User: The target is a histidine phosphatase family protein from Alphaproteobacteria.

Target sequence: MARAIYLTHPEVVIDPDVAVPDWGLNAAGAARVAALVARGVARTLYVVSSAERKALETAWPLSAATGHALEVRPMMHENDRSATGFLKGPAFEDMANAFFAAPDTSVKGWEPARAAQARILAEVKRVLAAQPDRDVLFCGHGGVGTLLYCALAGEEISRRWDQRGGGHWFAFDTTHLRPAGHWAPMETLALA

Starting minibinder: MKRRLKVKIIPPELQNPEFKKELKKMVKEMPHHTDPKEIIDALMKILRVRKKEVEKEKAERARQ

The predicted pose of the binder on its target:
Amino acid sequence: MARAIYLTHPEVVIDPDVAVPDWGLNAAGAARVAALVARGVARTLYVVSSAERKALETAWPLSAATGHALEVRPMMHENDRSATGFLKGPAFEDMANAFFAAPDTSVKGWEPARAAQARILAEVKRVLAAQPDRDVLFCGHGGVGTLLYCALAGEEISRRWDQRGGGHWFAFDTTHLRPAGHWAPMETLALA
Amino acid sequence: MKRRLKVKIIPPELQNPEFKKELKKMVKEMPHHTDPKEIIDALMKILRVRKKEVEKEKAERARQ
């Protein structure tokens, strides 16, 4: 049975003067990706990424070990948070809580959670339909990744399912789209 | 170790003749040994332009 893995990017450079989609991995995040590459996990996977820098920087090294082009899907982007710009710590946490708590509402101009959920689910389903019976690695983002998890698990949208930090993964089967666990650090991702 | 950018961009709404031309130009002008970060920078630049065009097109359709 084929499985899909959804992997979030690890640590990024935080720069208030740069738009968030343009943030790349910092040294720690890059080292975590290099370690994953060295373990050989991605060699048999069909790698798909969002078009954001941090996801591309995660996916690129993983895809290099395969015989496949890296599939880039701009619609896999993080929930659009551009309306509020950079939010520091507590302010971001307040917004994230409100975002998940009111999934049908554009909270302070953010893309509504339900809309973001529908968007990422559609992208995942399209990839799986085009790549039947193939193990797939999605390189993406924690916000839409948690919303995807909620949809696949049959749970209401809730921040209770959020990852504890970047560089996390969960798996789901490609036939029934049933999750086989919840967010775990990318360091636990190994060959099956 | 050197990596070539092999990319397949989906969905079709981002595809138009001008975008495809710009992507082909980027690939043609990139040496096989280009630093992956430079390749990602180039890809991000052409995608940024295209996303702005799509947003403008969506706004024009919404007014019609």
């Amino acid at each position: 049975m084929a499985r899909a893995i959804y992997l979030t990017h690890p640590e990024v450079v935080i720069d208030p003067d740069v738009a968030v989609p343009d943030w790349g991995l910092n040294a720690a995040g890059a080292a975590r990706v290099a370690a994953l590459v060295a373990r050989g996990v991605a060699r048999t996977l069909y790698v798909v990424s969002s078009a954001e820098r941090k996801a591309l920087e995660t996916a690129w090294p993983l895809s290099a070990a395969t015989g496949h082009a890296l599939e880039v899907r701009p619609m896999m982007h993080e929930n659009d948070r551009s309306a509020t710009g950079f939010l520091k710590g507590p302010a971001f946490e307040d917004m994230a809580n409100a975002f998940f708590a009111a999934p049908d509402t554009s909270v302070k101009g953010w893309e509504p959670a339900r809309a973001a959920q529908a968007r990422i689910l559609a992208e995942v389903k399209r990839v799986l339909a085009a790549q039947p019976d193939r193990d797939v690695l999605f390189c993406g983002h924690g916000g839409v990744g948690t919303l995807l998890y909620c949809a696949l698990a049959g749970e209401e949208i809730s921040r209770r399912w959020d990852q504890r930090g970047g560089g996390h993964w969960f798996a789901f089967d490609t036939t029934h789209l049933r999750p086989a666990g919840h967010w775990a650090p990318m360091e636990t991702l190994a060959l099956a | 170790m050197k990596r070539r950018l092999k990319v397949k961009i989906i969905p079709p709404e981002l595809q138009n003749p001008e975008f495809k031309k710009e992507l082909k130009k980027m690939v043609k002008e990139m040496p096989h040994h280009t630093d992956p970060k430079e390749i990602i920078d180039a890809l991000m630049k052409i995608l940024r332009v295209r996303k702005k065009e799509v947003e403008k097109e969506k706004a024009e359709r919404a007014r019609q």

Advisor: Every structure and binding outcome here is predicted, not measured.

User: The first candidate puts isoleucine in place of the binder's Lys8, whose backbone hydrogen-bonds to target Leu70 and Val72. What happens?

Advisor: The modelled interaction gets much stronger, making this the best design so far. The pose shifts, and Ile8 packs against target Trp60 and Leu70. A branched, strand-favoring side chain probably suits this hydrophobic patch.

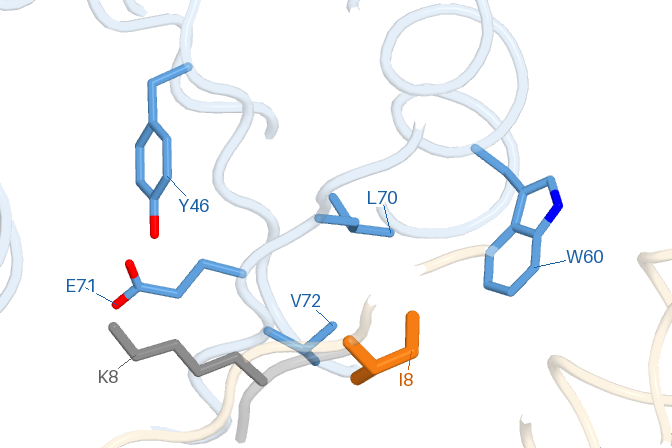
Isoleucine (orange) in place of Lys8 (gray), with target Trp60, Leu70 and Val72 in blue. These views use one predicted model apiece and draw its polar contacts as dashes; the text follows the consensus of the predictions, so the two can differ.

User: Building on that, what about serine in place of Ile9, threonine in place of Glu13 and valine in place of Asp41? Ile9 touches target Tyr46 and Glu71, Glu13 pairs with target Arg73 and Arg126, and Asp41 with target Arg53.

Advisor: A large predicted loss rules them out. No reliable pose emerges; lost packing, lost salt bridges or both could be responsible.

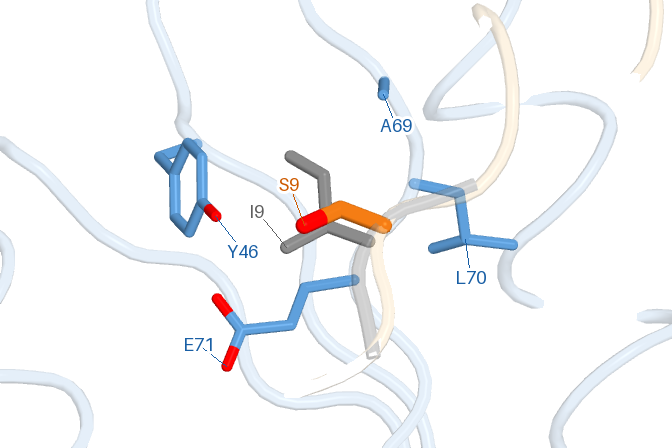
Serine in place of Ile9, with target Tyr46 and Glu71.

User: And just arginine in place of Glu13, the partner of those two target arginines?

Advisor: It is far inferior by the score, so Glu13 stays. Both salt bridges vanish, and Arg13 sits near target Arg126, which probably repels it.

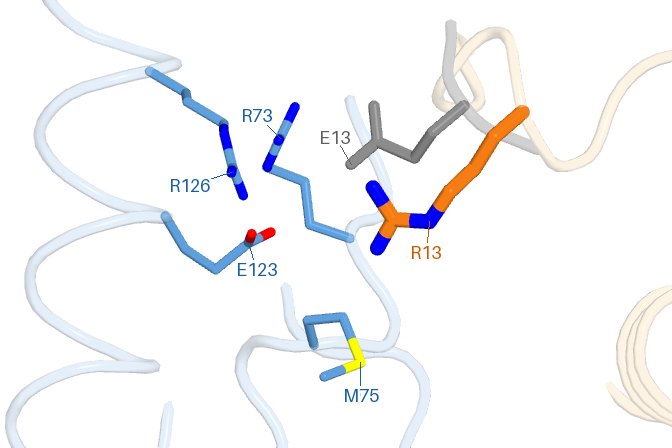
Arginine in place of Glu13, with target Arg73, Glu123 and Arg126.

User: Next come tyrosine in place of Leu14, leucine in place of Ile39 and histidine in place of Arg48. The originals contact target Pro74, Trp60 and Asp22, respectively.

Advisor: The score is essentially level, and none is kept. Tyr14 and Leu39 retain their partners, while His48 loses the salt bridge, suggesting that it is dispensable.

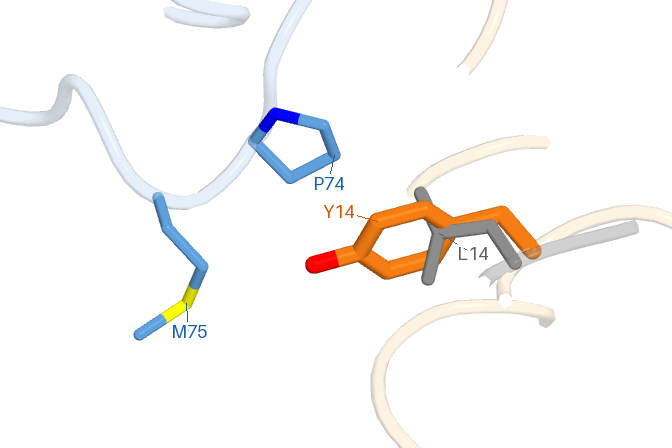
Tyrosine in place of Leu14, with target Pro74 and Met75.

User: What about alanine in place of Met44, which lies against target Arg53 and Leu56?

Advisor: The prediction hardly moves, so Met44 remains. Ala44 still reaches target Arg53, so this helix position seems not to need bulk.

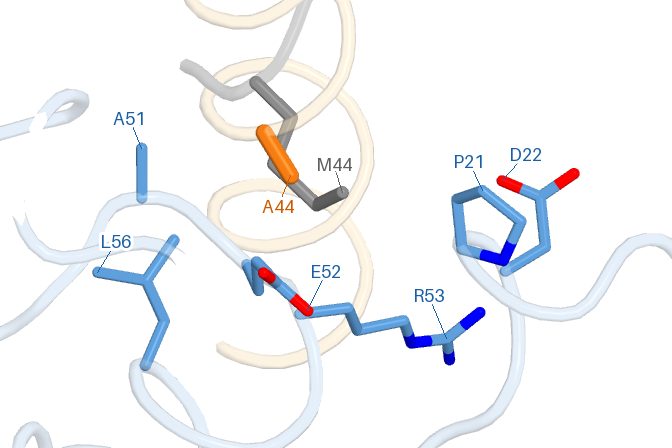
Alanine in place of Met44, with target Arg53 and Leu56.

User: How about arginine in place of Ile9, which pairs with the target's strand, and proline in place of Arg48, the partner of target Asp22?

Advisor: The modelled interaction gets far weaker, and both are dropped. The binder has no dependable placement. Arginine may spoil the strand's packing, and proline may disrupt the second helix.

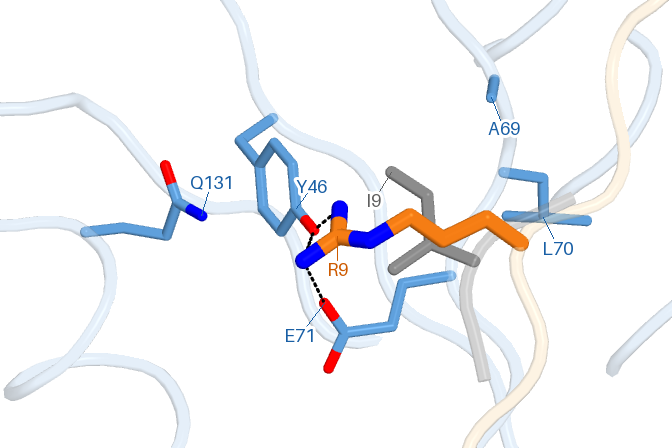
Arginine in place of Ile9, with target Tyr46, Leu70 and Glu71.

User: Consider valine in place of Leu5, which grazes target His68, and aspartate in place of Pro11, which rests on target Arg73.

Advisor: This predicted gain becomes the best design so far. The pose shifts: Val5 nestles against target Trp60, Ala64 and Leu70, Asp11 meets target Pro74, and binder Lys6 forms a backbone hydrogen bond with target Leu70. Fuller hydrophobic packing may help, though either mutation could be responsible.

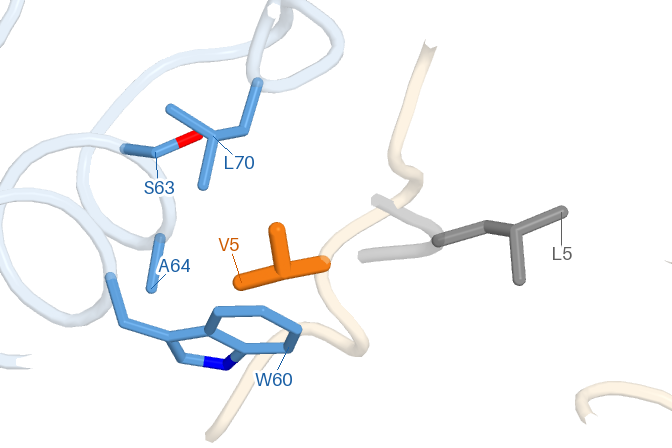
Valine in place of Leu5, with target Trp60, Ala64 and Leu70 and the old binder overlaid on the new pose.

User: What does glutamate in place of Pro31 do? That proline has no stable target contact.

Advisor: It is superior by the score and is carried forward. Glu31 makes no stable contact either, although binder Pro12 now touches target Glu123 and Arg126. The effect is presumably indirect, perhaps through relieving the first helix of a proline.

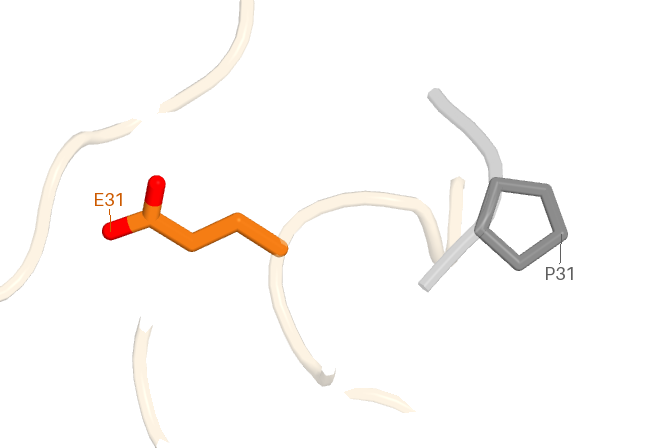
Glutamate in place of Pro31, with the old binder overlaid on the new pose and no target residue near enough to draw.

User: And histidine in place of Asp11 with aspartate in place of Glu13? These loop residues now touch target Pro74 and Met75, respectively.

Advisor: The predicted loss is large, so neither stays. His11 still meets target Pro74, but Asp13 has no steady partner. Either the lost charge at 11 or the shorter reach at 13 might matter.

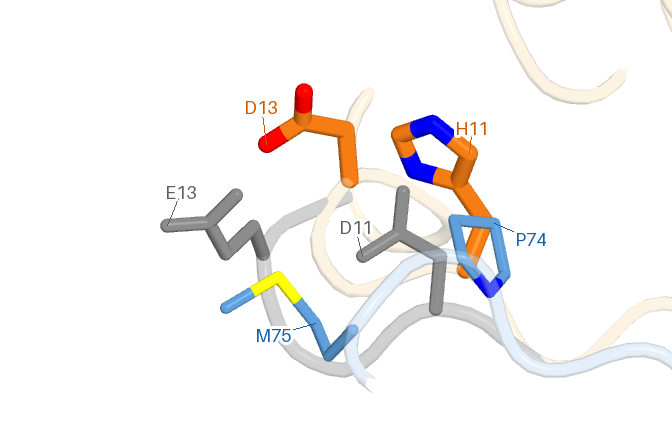
Histidine in place of Asp11 and aspartate in place of Glu13, with target Pro74 and Met75.

User: Suppose aspartate in place of Glu13 comes with threonine in place of Ile9 and leucine in place of Ile10. Ile9 touches target Pro74; Ile10 touches target Glu71 and Arg73 and hydrogen-bonds to Val72.

Advisor: That candidate is far inferior by the score and is set aside. Thr9 and Leu10 only brush the target, and position 10 loses its backbone bond, suggesting a loosened strand pairing.

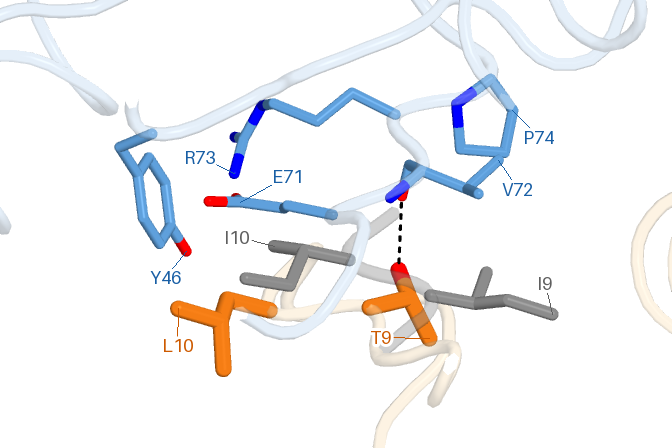
Leucine in place of Ile10 and threonine in place of Ile9, with target Glu71, Val72, Arg73 and Pro74.

User: What about glutamine in place of Ile10, serine in place of Met44 and valine in place of Arg50? The originals contact the target's strand, Arg53 and Pro74, respectively.

Advisor: The modelled interaction holds about steady, and the best design so far stands. Gln10 preserves the packing and backbone bond, which may matter more than hydrophobicity here. Ser44 and Val50 largely let go of the target.

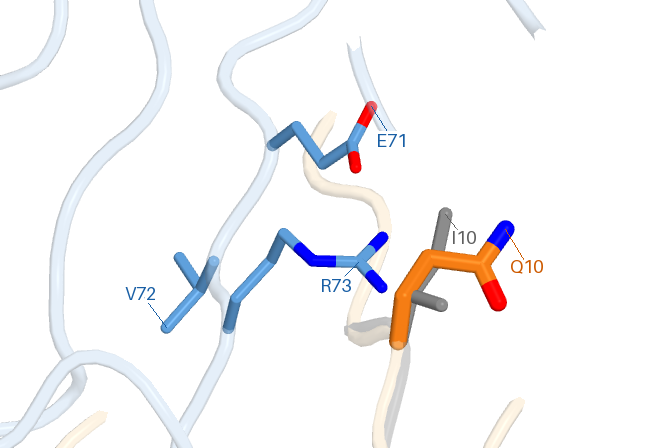
Glutamine in place of Ile10, with target Glu71, Val72 and Arg73.

User: Then leucine in place of Ile10, on that same strand, plus valine in place of Pro36, which skims target Trp60?

Advisor: A much weaker modelled interaction excludes both. Leu10 keeps the strand contacts, and Val36 reaches target Glu57 and Pro61, but binder Pro12 and Glu13 lose their packing. Leucine's lower strand preference or an altered second helix could be the cause.

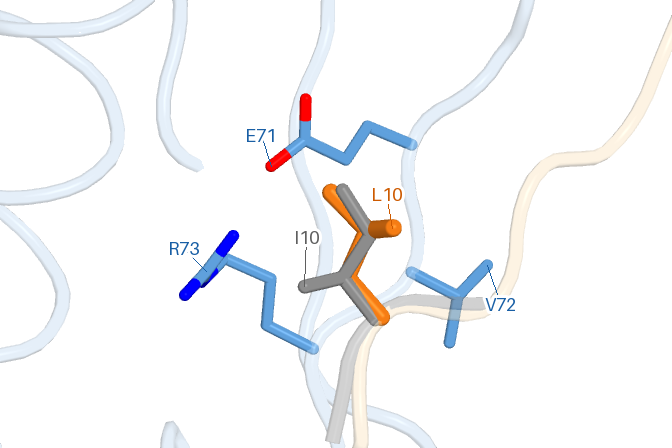
Leucine in place of Ile10, with target Glu71, Val72 and Arg73.

User: How does aspartate in place of Glu13 fare with proline in place of Ile40? Glu13 touches target Met75, and Ile40 target Arg53, Glu57 and Trp60.

Advisor: They roughly tie by the score and are not adopted. Asp13 grazes target Met75, while Pro40 retains target Glu57 and Trp60. Aspartate at 13 therefore seems unlikely to explain the earlier losses alone.

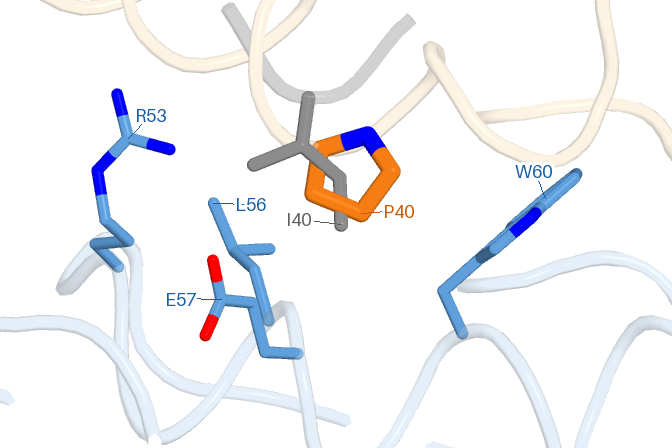
Proline in place of Ile40, with target Arg53, Glu57 and Trp60.

User: Next is asparagine in place of Asp11, beside target Pro74, with methionine in place of Leu43, against target Leu56.

Advisor: The pair brings a large predicted loss and is discarded. Asn11 loses its contact, while Met43 keeps target Leu56 and adds Trp60. Removing the negative charge may hurt, though methionine could also disturb the helix's fit.

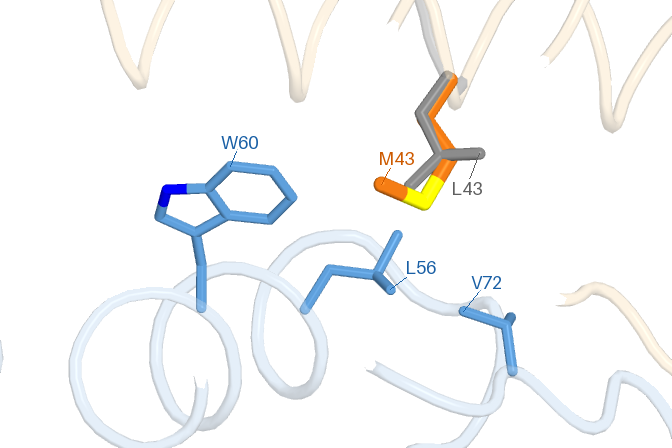
Methionine in place of Leu43, with target Leu56, Trp60 and Val72.

User: And histidine in place of both Asp11 and Arg48, which contact target Pro74 and Asp22?

Advisor: The modelled interaction weakens sharply, so neither is retained. His11 touches target Pro74, and His48 loses the salt bridge. Since an earlier candidate tolerates His48, suspicion falls on replacing Asp11.

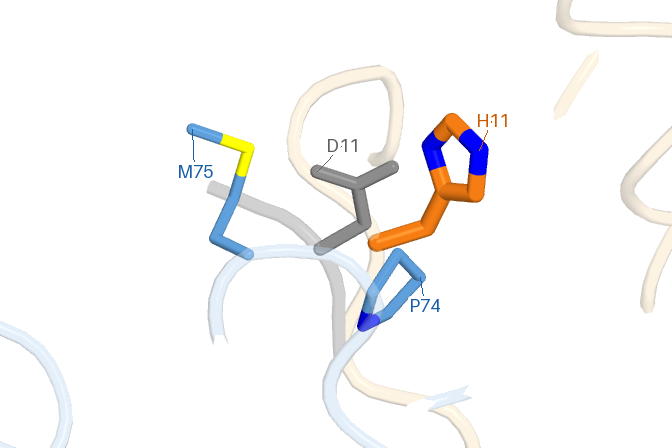
Histidine in place of Asp11, with target Pro74 and Met75.

User: What about tyrosine in place of Arg3, alanine in place of Ile39 and leucine in place of Arg50? Arg3 brushes target Ala64 and Gly67, Ile39 touches target Trp60, and Arg50 target Pro74.

Advisor: The modelled interaction gets stronger, and all three join the best design so far. Tyr3 lies against target Trp60 and Ala64, and binder Met30, Pro36 and Ala39 also touch that tryptophan. Leu50 only skims target Pro74. Enclosing the tryptophan's ring may explain the gain, but no mutation is isolated.

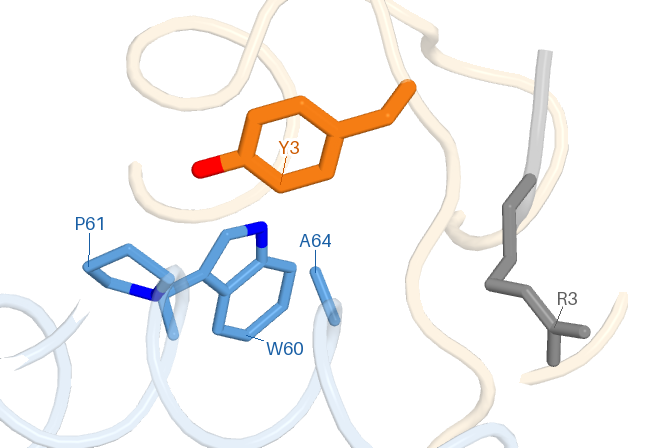
Tyrosine in place of Arg3, with target Trp60, Pro61 and Ala64 and the old binder overlaid on the new pose.

User: And leucine in place of Val5, which touches target Trp60 and Ala64, with glutamate in place of Arg48, the partner of target Asp22?

Advisor: This is inferior by the score and is not kept. Leu5 trades target Ala64 for Leu70, and binder Val7, Met30 and Leu43 lose target Trp60. The larger leucine may crowd that cluster, while Glu48, now unpaired, may be repelled by target Asp22.

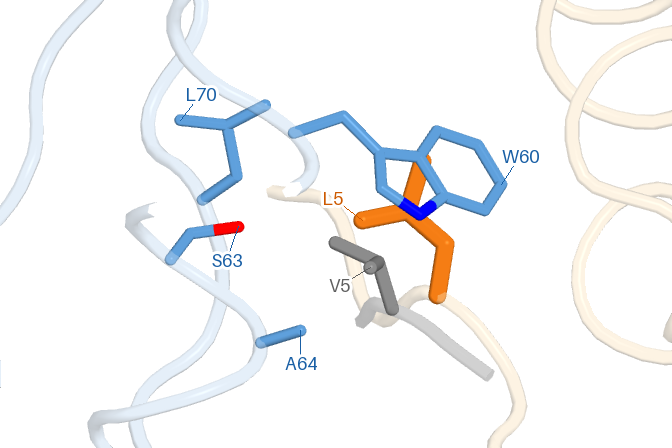
Leucine in place of Val5, with target Trp60, Ala64 and Leu70.

User: Which design is best overall, and what does this target want?

Advisor: The best carries Tyr3, Val5, Ile8, Asp11, Glu31, Ala39 and Leu50, and is far superior to the start by the score.

Its sequence: MKYRVKVIIIDPELQNPEFKKELKKMVKEMEHHTDPKEAIDALMKILRVLKKEVEKEKAERARQ

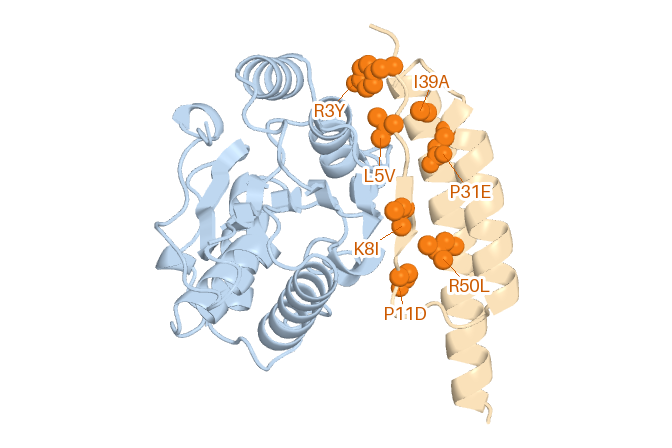
The final complex, with the target pale blue, the binder pale orange and side chains that differ from the start as orange spheres.

The predictions favor a binder that pairs its backbone with target Leu70 and Val72 through positions 6, 8 and 10. Isoleucine at 8 gives the clearest single gain. Isoleucine also suits 9 and 10, with glutamine tolerated at 10.

They also favor surrounding target Trp60 with aromatic and aliphatic side chains, here binder Tyr3, Val5, Val7, Met30, Pro36, Ala39, Ile40 and Leu43. The loop after the binder's strand fares best with aspartate at 11 and an acidic residue at 13, and glutamate is preferred to proline at 31. Binder Asp41 and Arg48 form salt bridges to target Arg53 and Asp22, although the latter bridge appears optional, as does bulk at 44.

The clearest thing to avoid is arginine at 13. Polar residues at 9, leucine at 10, histidine or asparagine at 11, and proline or glutamate at 48 also accompany predicted losses, though always alongside other mutations.